The target, an extracellular solute-binding protein from Paenibacillus, poses a problem of mixed chemistry. Its site sets a greasy helical patch beside an exposed tyrosine and several acidic side chains, so a binder must cover hydrocarbon while accommodating charge.

Target sequence: MLRMKRKTKWGAALSTMLLAAALLTGCGNKADLSVFMIPETGMPDSVTQSIKTNLQEKMGDKTVEVYGSPIYNAQKLIVEYIAGEHGILVIPKSDFVSMVGEGGGQPLDDLFKAEDYPDGVMTGTVYKENDEEVQEKHLYGIPVKQAEMFKKAGFVPDDLFLIIPTNAPDLALSQQAMKGMVNP

The starting design is a 65-residue, three-helix minibinder: SRRYRRRIRRRVVRFLKRILRRLDEENGGDNDEFYFEIMPIAGEVFSDEEAEELYEYILPLRARR

The predicted pose of the binder on its target:
């Protein structure tokens, strides 16, 4: 049986409206770069504002929006990945491993030396020509505890990683932002 | 660019299917709330064909309540 928006039960409609409202906020005022952060403990507003201020300084004329979720919800992360048009995700280790393993993260070897960030090295799924899926070992994430912008903000949990999602709207801009966040 | 974006969408569809399968295995099919959240979003993000593919994939995963 096909589930369409107009066939949604009323109980689920509330959850759908909350997700749609979040998407409309992002769609209605699209920045050049969007960052989404969802640590397991919740993201303090002060950290979100510190990251936004410092990242905006690094990005010059490109506009930046930074979102920190006050609560952790794995389904929210998936929705933000598919629909949020984020160029950078800041996610817990278990989500980092899962998403990169399923092809959700970009290799970072062109930006950083993998030997400097051993905890971000794993075998993940990458897409080749013809959309062939291949398992490859790369640096895929940077621990926030090794990212200077997070150290400056005073928020360096052991289990949090910076990644570039495979569907980042502007890969070059995401790479620029990642470098600025890690080594300003 | 148009071909590149289509390739990216197809990769995201495959990624989402894998995640949906994993959630089904972990929760024994008790994921109706998430399915209701993702279905209208899929219609906005993906082509009609891609969204239909996801709907057909989700149908057998829905929890029996």
């Amino acid at each position: 049986m096909l589930r369409m928006k107009r066939k949604t039960k009323w109980g689920a409609a509330l959850s759908t409206m909350l997700l749609a409202a979040a998407l409309l906020t992002g769609c209605g005022n699209k920045a050049d770069l969007s960052v989404f952060m969802i640590p397991e403990t919740g993201m303090p507003d002060s950290v979100t504002q510190s990251i936004k201020t410092n990242l905006q300084e690094k990005m010059g004329d490109k506009t930046v929006e930074v979102y920190g979720s006050p609560i952790y919800n794995a389904q929210k992360l998936i929705v933000e990945y598919i629909a949020g048009e984020h160029g950078i995700l800041v996610i817990p280790k278990s989500d980092f491993v899962s998403m990169v393993g399923e092809g959700g993260g970009q290799p970072l070897d062109d930006l950083f030396k993998a030997e400097d960030y051993p905890d971000g090295v794993m075998t993940g799924t990458v897409y080749k020509e013809n959309d062939e899926e291949v398992q490859e070992k790369h640096l895929y994430g940077i621990p926030v505890k090794q990212a200077e912008m997070f150290k400056k903000a005073g928020f360096v949990p052991d289990d949090l990683f910076l990644i570039i999602p495979t569907n980042a709207p502007d890969l070059a801009l995401s790479q620029q932002a990642m470098k600025g966040m890690v080594n300003p | 660019s148009r071909r590149y974006r289509r390739r990216i969408r197809r990769r995201v569809v495959r990624f989402l299917k894998r995640i949906l399968r994993r959630l089904d295995e972990e929760n024994g099919g008790d994921n109706d709330e998430f399915y209701f959240e993702i279905m209208p979003i899929a219609g906005e993000v993906f082509s009609d064909e891609e969204a239909e593919e996801l709907y057909e994939y989700i149908l057998p995963l829905r929890a029996r309540r």

Its first two helices meet the target's hydrophobic I78, V79, Y81 and I82, while first-helix arginines reach the target's Y127, E102, D131 and E133. All structures and binding changes here are computed predictions, not laboratory measurements. Mutations are always in the binder, and each mutant is compared with the parent, the best design so far.

## Mutant 1

Q: L16 touches target I82, I41 touches target V79 and I82, and R18 pairs with target E102 and E133; L59 has no steady contact. What happens to affinity with L16A+R18Y+I41L+L59K?

A: Predicted affinity falls sharply, and no reliable bound arrangement emerges. Shrinking L16 and removing R18's charge could both hurt, but their effects cannot be separated.

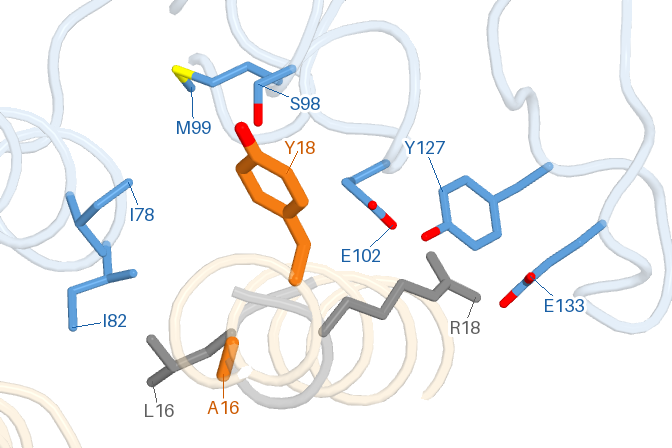
R18Y and L16A, overlaid on the parent's pose near target I82, E102 and E133, with old side chains gray, new ones orange and target residues blue. These views use one predicted model apiece and draw its polar contacts as dashes; the description keeps to bonds found in a majority of the models.

## Mutant 2

Q: L16 rests on target I82, and R22 bonds with target S98 and E102; E37 and E52 lack steady contacts. If we make L16E+R22N+E37K+E52Q, do we lose affinity?

A: Yes, predicted affinity drops steeply, leaving the placement uncertain. A carboxylate probably suits the greasy patch poorly, and asparagine cannot replace R22's salt bridge.

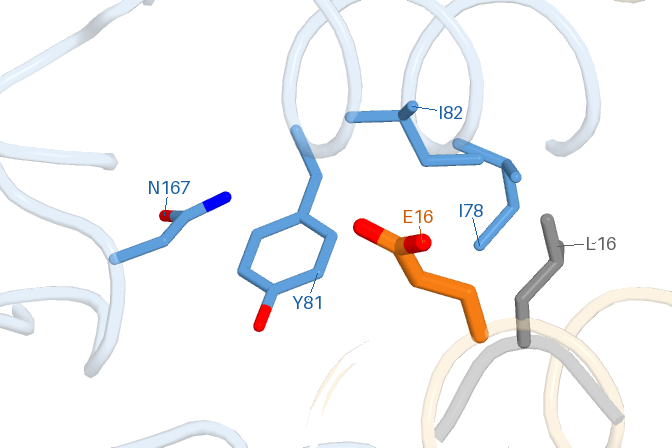
L16E near target I78, Y81 and I82.

## Mutant 3

Q: V12 meets target Y81, I82 and N167, and I41 meets target V79 and I82; M39 and R62 hold no contacts. Is V12S+M39G+I41Y+R62K worth making?

A: Probably not; much weaker binding is predicted. The binder shifts, S12 only grazes target Y81 and N167, and Y41 lies on target V79 and A83. Both lose target I82. The ring may be too bulky, and glycine may loosen the second helix.

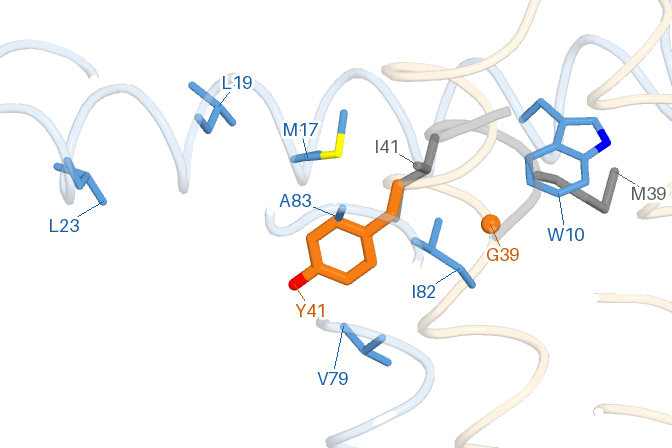
I41Y and M39G with target V79, I82 and A83.

## Mutant 4

Q: F34 covers target Q75 and I78, while M39 has no steady partner. What does F34I+M39E do to affinity?

A: Predicted affinity holds steady, and the parent stays. I34 retains only target Q75, but the binder moves and its I38 picks up target I78, perhaps compensating.

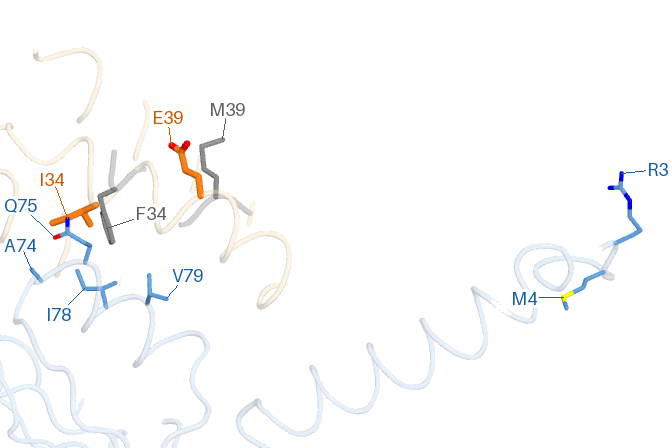
F34I and M39E with target Q75, I78 and V79.

## Mutant 5

Q: V12 sits against target Y81, I82 and N167; E52 makes no lasting contact. Do we lose affinity with V12A+E52H?

A: No, predicted affinity is about the same, so the parent stays. A12 merely brushes target Y81 and N167, while binder R10 gains a salt bridge to target D131. Valine's packing seems dispensable here, which makes lost bulk at position 12 a weak explanation for mutant 3.

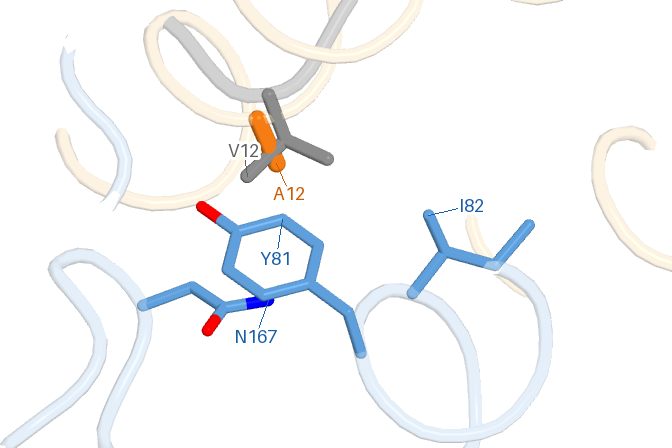
V12A beside target Y81, I82 and N167.

## Mutant 6

Q: R11 lies on target Y127 and pairs with target D131, and F34 covers target Q75 and I78. Is R11M+F34G worth a try?

A: Probably not; binding is predicted to fall heavily, with no dependable pose. Methionine cannot form the salt bridge, while glycine removes a hydrophobic side chain and favors helices poorly. Either could matter.

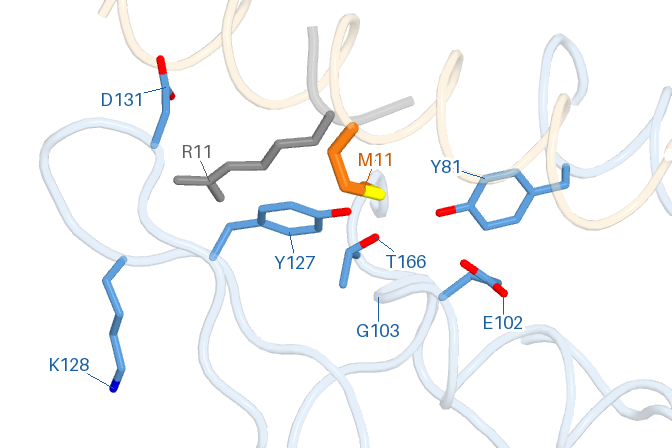
R11M near target Y127 and D131.

## Mutant 7

Q: R7 and R11 pair with target D131, and R11 also touches target Y127. I19 meets target I78, and I41 meets target V79 and I82. How does affinity respond to R7K+R11D+I19L+I41L?

A: Predicted affinity rises, and this becomes the parent. In a shifted pose, K7 hydrogen-bonds to the target's Y127 backbone and touches its E129, and D11 stays on target Y127. L19 meets target S98, and L41 adds target A83.

Binder R10 takes over the bridge to target D131, which may explain why reversing the charge at position 11 is tolerated. No single mutation earns the credit, but losing R11's bridge now looks insufficient to explain mutant 6.

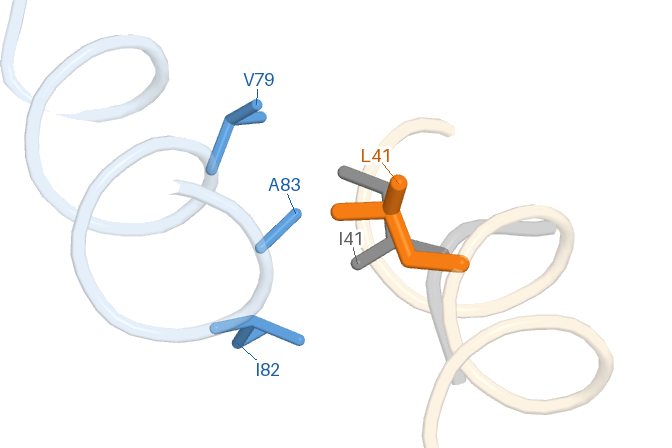
I41L at target V79, I82 and A83, with the old binder overlaid on the new pose.

## Mutant 8

Q: In this parent, R18 pairs with target E102 and E133, hydrogen-bonds to target T125 and touches target Y127; P60 has no steady contact. Does R18K+P60G cost affinity?

A: No, a gain is predicted, and both mutations carry forward. K18 keeps the bridge to target E133 and leans on target E102 and Y127, while the binder shifts and its I8 reaches target T166. With fewer bonds at position 18, the contacts do not readily explain the gain. Removing proline might relax the third helix.

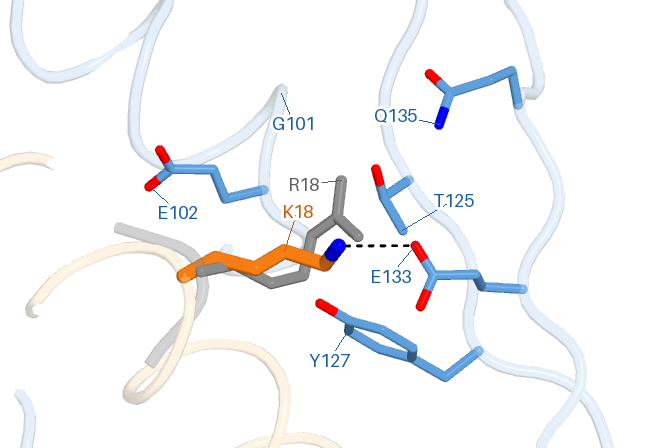
R18K among target E102, T125, Y127 and E133.

## Mutant 9

Q: R14 lies against target Y127 and D131, hydrogen-bonding to the latter's backbone, and L16 touches target I82. Would R14Y+L16A pay off?

A: Probably not; a large loss of binding is predicted, and the docking becomes uncertain. Tyrosine removes a positive charge from an acidic neighborhood. This is also another severe loss involving a short or charged residue at 16, suggesting that leucine matters, though it never changes alone.

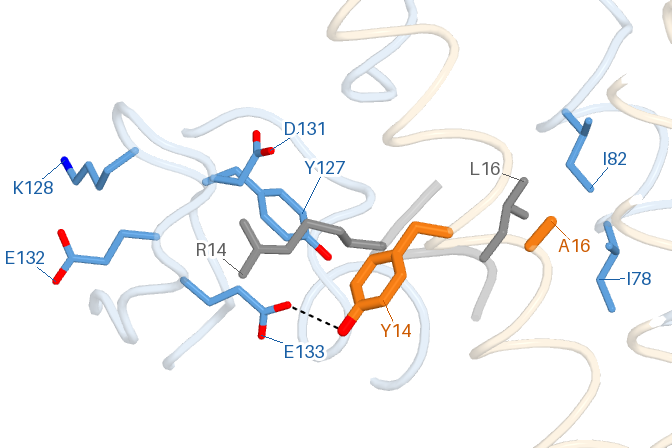
R14Y and L16A near target I82, Y127, D131 and E133.

## Mutant 10

Q: F15 nestles among target Y81, M99, E102, G103 and G104. L16 touches target I82, L19 target I78, and F34 target Q75 and I78. What happens to affinity with F15M+L16M+L19M+F34Q?

A: Predicted affinity falls. The methionines keep most contacts, but M15 loses target M99 while adding packing on target Y127, and Q34 loses target I78. Flexible chains may fill this surface less snugly than rings and branched side chains.

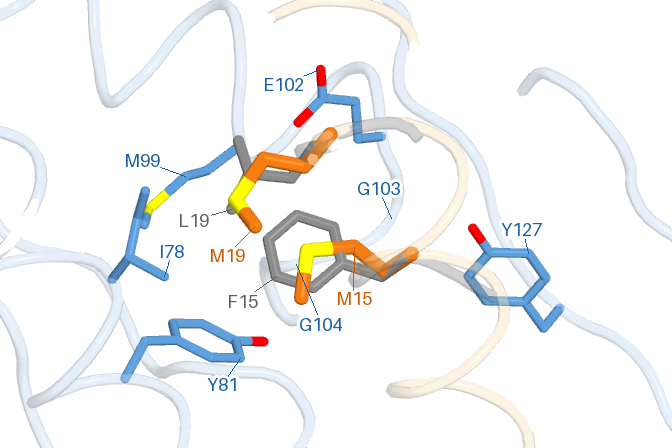
F15M and L19M near target I78, Y81, M99 and E102.

## Mutant 11

Q: R62 and R65, at the binder's C-terminal end, have no steady target contacts. If we make R62E+R65N, do we lose affinity?

A: No, predicted affinity is essentially unchanged, and the parent stays. Neither replacement engages the target, so charge here seems to matter little.

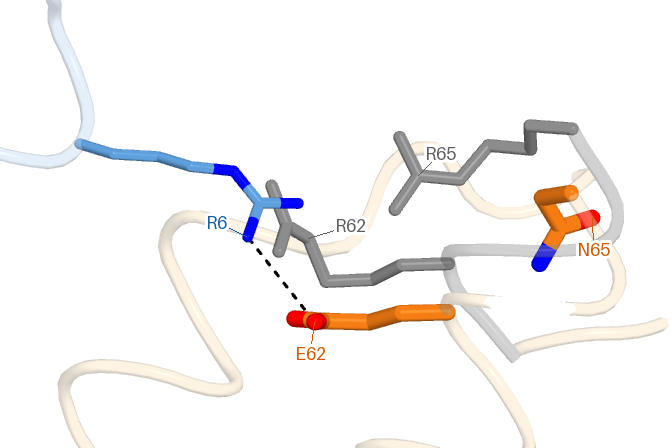
R62E and R65N with target R6.

## Mutant 12

Q: D11 touches target Y127, V12 target N167, and F34 target Q75 and I78; E52 has no steady partner. Is D11I+V12A+F34Y+E52D worthwhile?

A: Probably not; predicted binding is far weaker. The binder shifts, with I11 on target G103 and Y127, A12 on target Y81, and Y34 scarcely reaching target Q75. Binder K7 and R14 lose their hydrogen bonds to the target backbone. Since V12A is tolerated in mutant 5, positions 11 and 34 are likelier causes, although the parent differs.

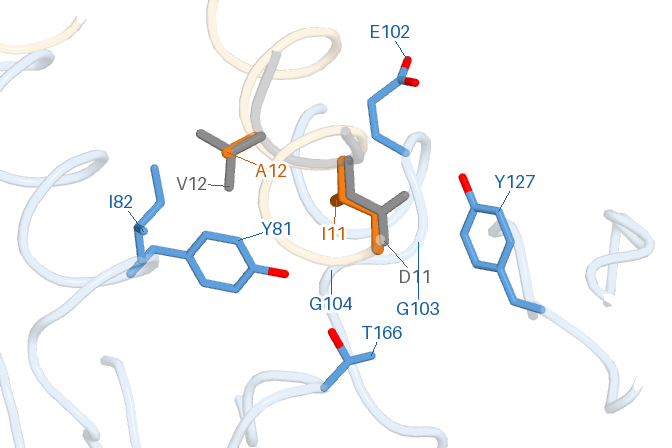
D11I and V12A near target Y81, G103 and Y127, with the old binder overlaid on the new pose.

## Mutant 13

Q: L23 only skims target Q75 and I78, and E37 touches target V79. What does L23Y+E37Q do to affinity?

A: Predicted affinity rises, giving a new parent. The pose adjusts, and Y23 packs against both target residues and hydrogen-bonds to Q75, while Q37 stays on target V79. Tyrosine's ring and hydroxyl plausibly suit this half-greasy, half-polar edge, though removing a charge beside the target's valine may also help.

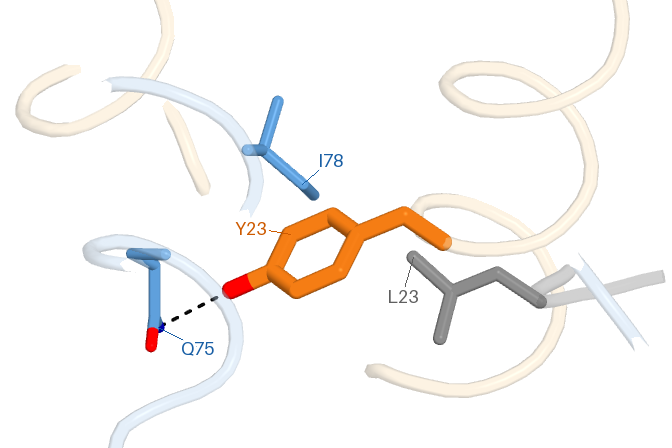
L23Y beside target Q75 and I78.

## Mutant 14

Q: Y4 grazes target Q106 and L171, and I8 rests on target T166 and N167. Do we give up affinity with Y4E+I8T?

A: Yes, predicted affinity falls. E4 holds no contact, and T8 keeps only target N167. Smaller, more polar side chains probably cover this loop region less well.

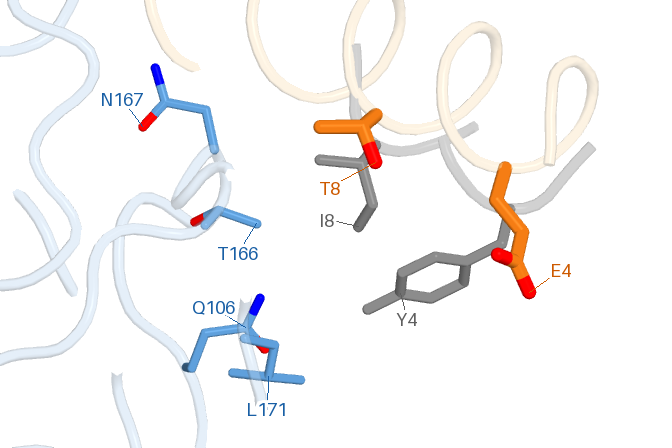
I8T and Y4E near target Q106, T166, N167 and L171.

## Mutant 15

Q: Y23 engages target Q75 and I78, and L41 touches target V79 and A83; F36 and P40 lack steady contacts. Is Y23T+F36I+P40R+L41F worth making?

A: Probably not; a steep drop in binding is predicted. T23 loses touch with the target. F41 keeps leucine's partners, but the binder shifts and its Q37 leaves target V79. Losing the tyrosine probably hurts, and a ring at 41 may crowd the interface, as in mutant 3.

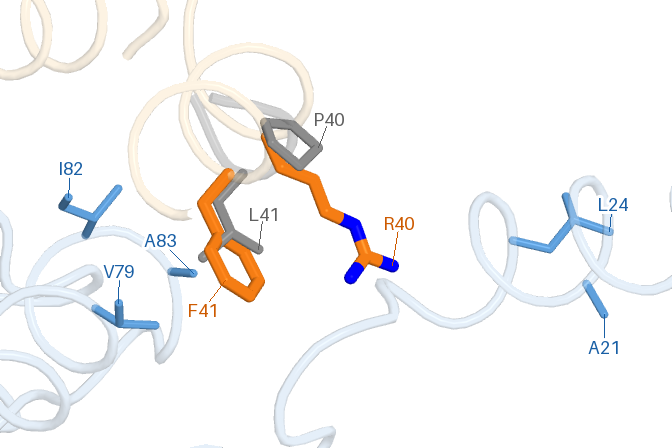
L41F and P40R near target V79, I82 and A83.

## Mutant 16

Q: Neither R2 in the first helix nor N27 in the following loop steadily touches the target. How does affinity respond to R2E+N27T?

A: Predicted affinity holds steady, and the parent stays. Both new residues remain off the interface, which likely explains the indifference.

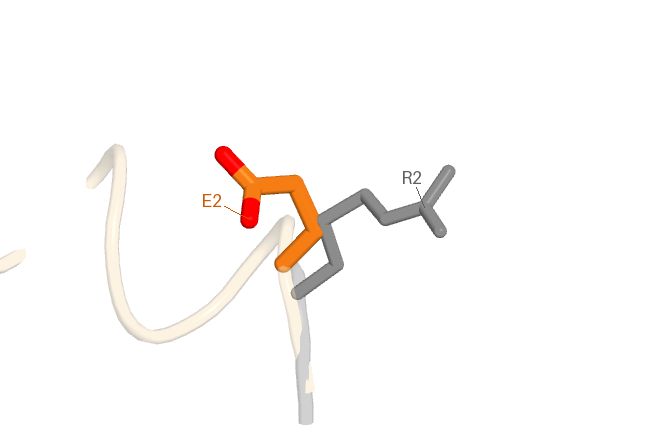
R2E, with no target residue close enough to be drawn.

## Mutant 17

Q: V12 touches target N167, and I38 touches target I82. If we make V12Q+I38F, do we lose affinity?

A: Yes, predicted affinity falls sharply. Both residues keep their partners, but the binder moves, separating its I8 from target T166 and its Q37 from target V79. The larger side chains may wedge it out of position, although new hydrogen bonds to the target backbone leave the contacts inconclusive.

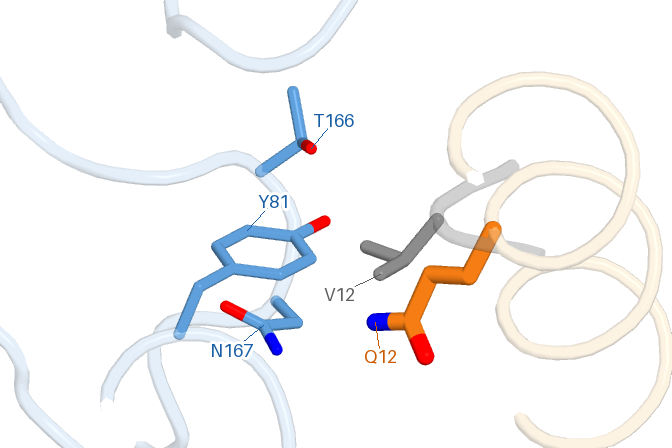
V12Q near target Y81, T166 and N167.

## What the target wants

The best design is mutant 13, which carries R7K+D11's substitution R11D, together with R18K+I19L+L23Y+E37Q+I41L+P60G. Its interface is confidently modelled, and its predicted binding is far better than the starting design's.

Final sequence: SRRYRRKIRRDVVRFLKKLLRRYDEENGGDNDEFYFQIMPLAGEVFSDEEAEELYEYILGLRARR

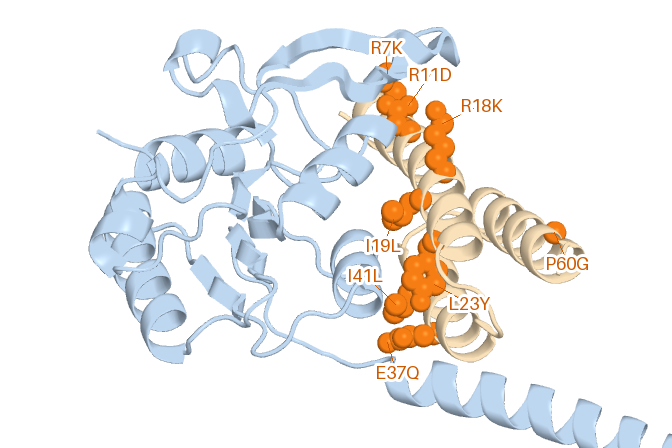
The final complex, with the target pale blue, the binder pale orange and side chains that differ from the start shown as orange spheres.

The predictions favor a hydrophobic center: binder F15 against target Y81 and M99, with L16, L19, F34, I38, L41 and V45 covering target I78, V79, I82 and A83. At the edges, they favor binder Y23 for target Q75, and binder I8 with a small residue at 12 for target T166 and N167.

They also favor long, positive side chains along the acidic rim. Binder R3 pairs with target E129, R14 and K18 with target E133, and R22 with target E102, while binder K7 and R14 bond to the target backbone. Binder position 11 need not be positive, and positions 2, 27, 62 and 65 appear tolerant.

The predictions disfavor short or charged residues at binder position 16, glycine or polar side chains at 34, rings at 38 or 41, and loss of positive charge at 14, 18 or 22. Because every mutant combines mutations, these preferences remain inferences.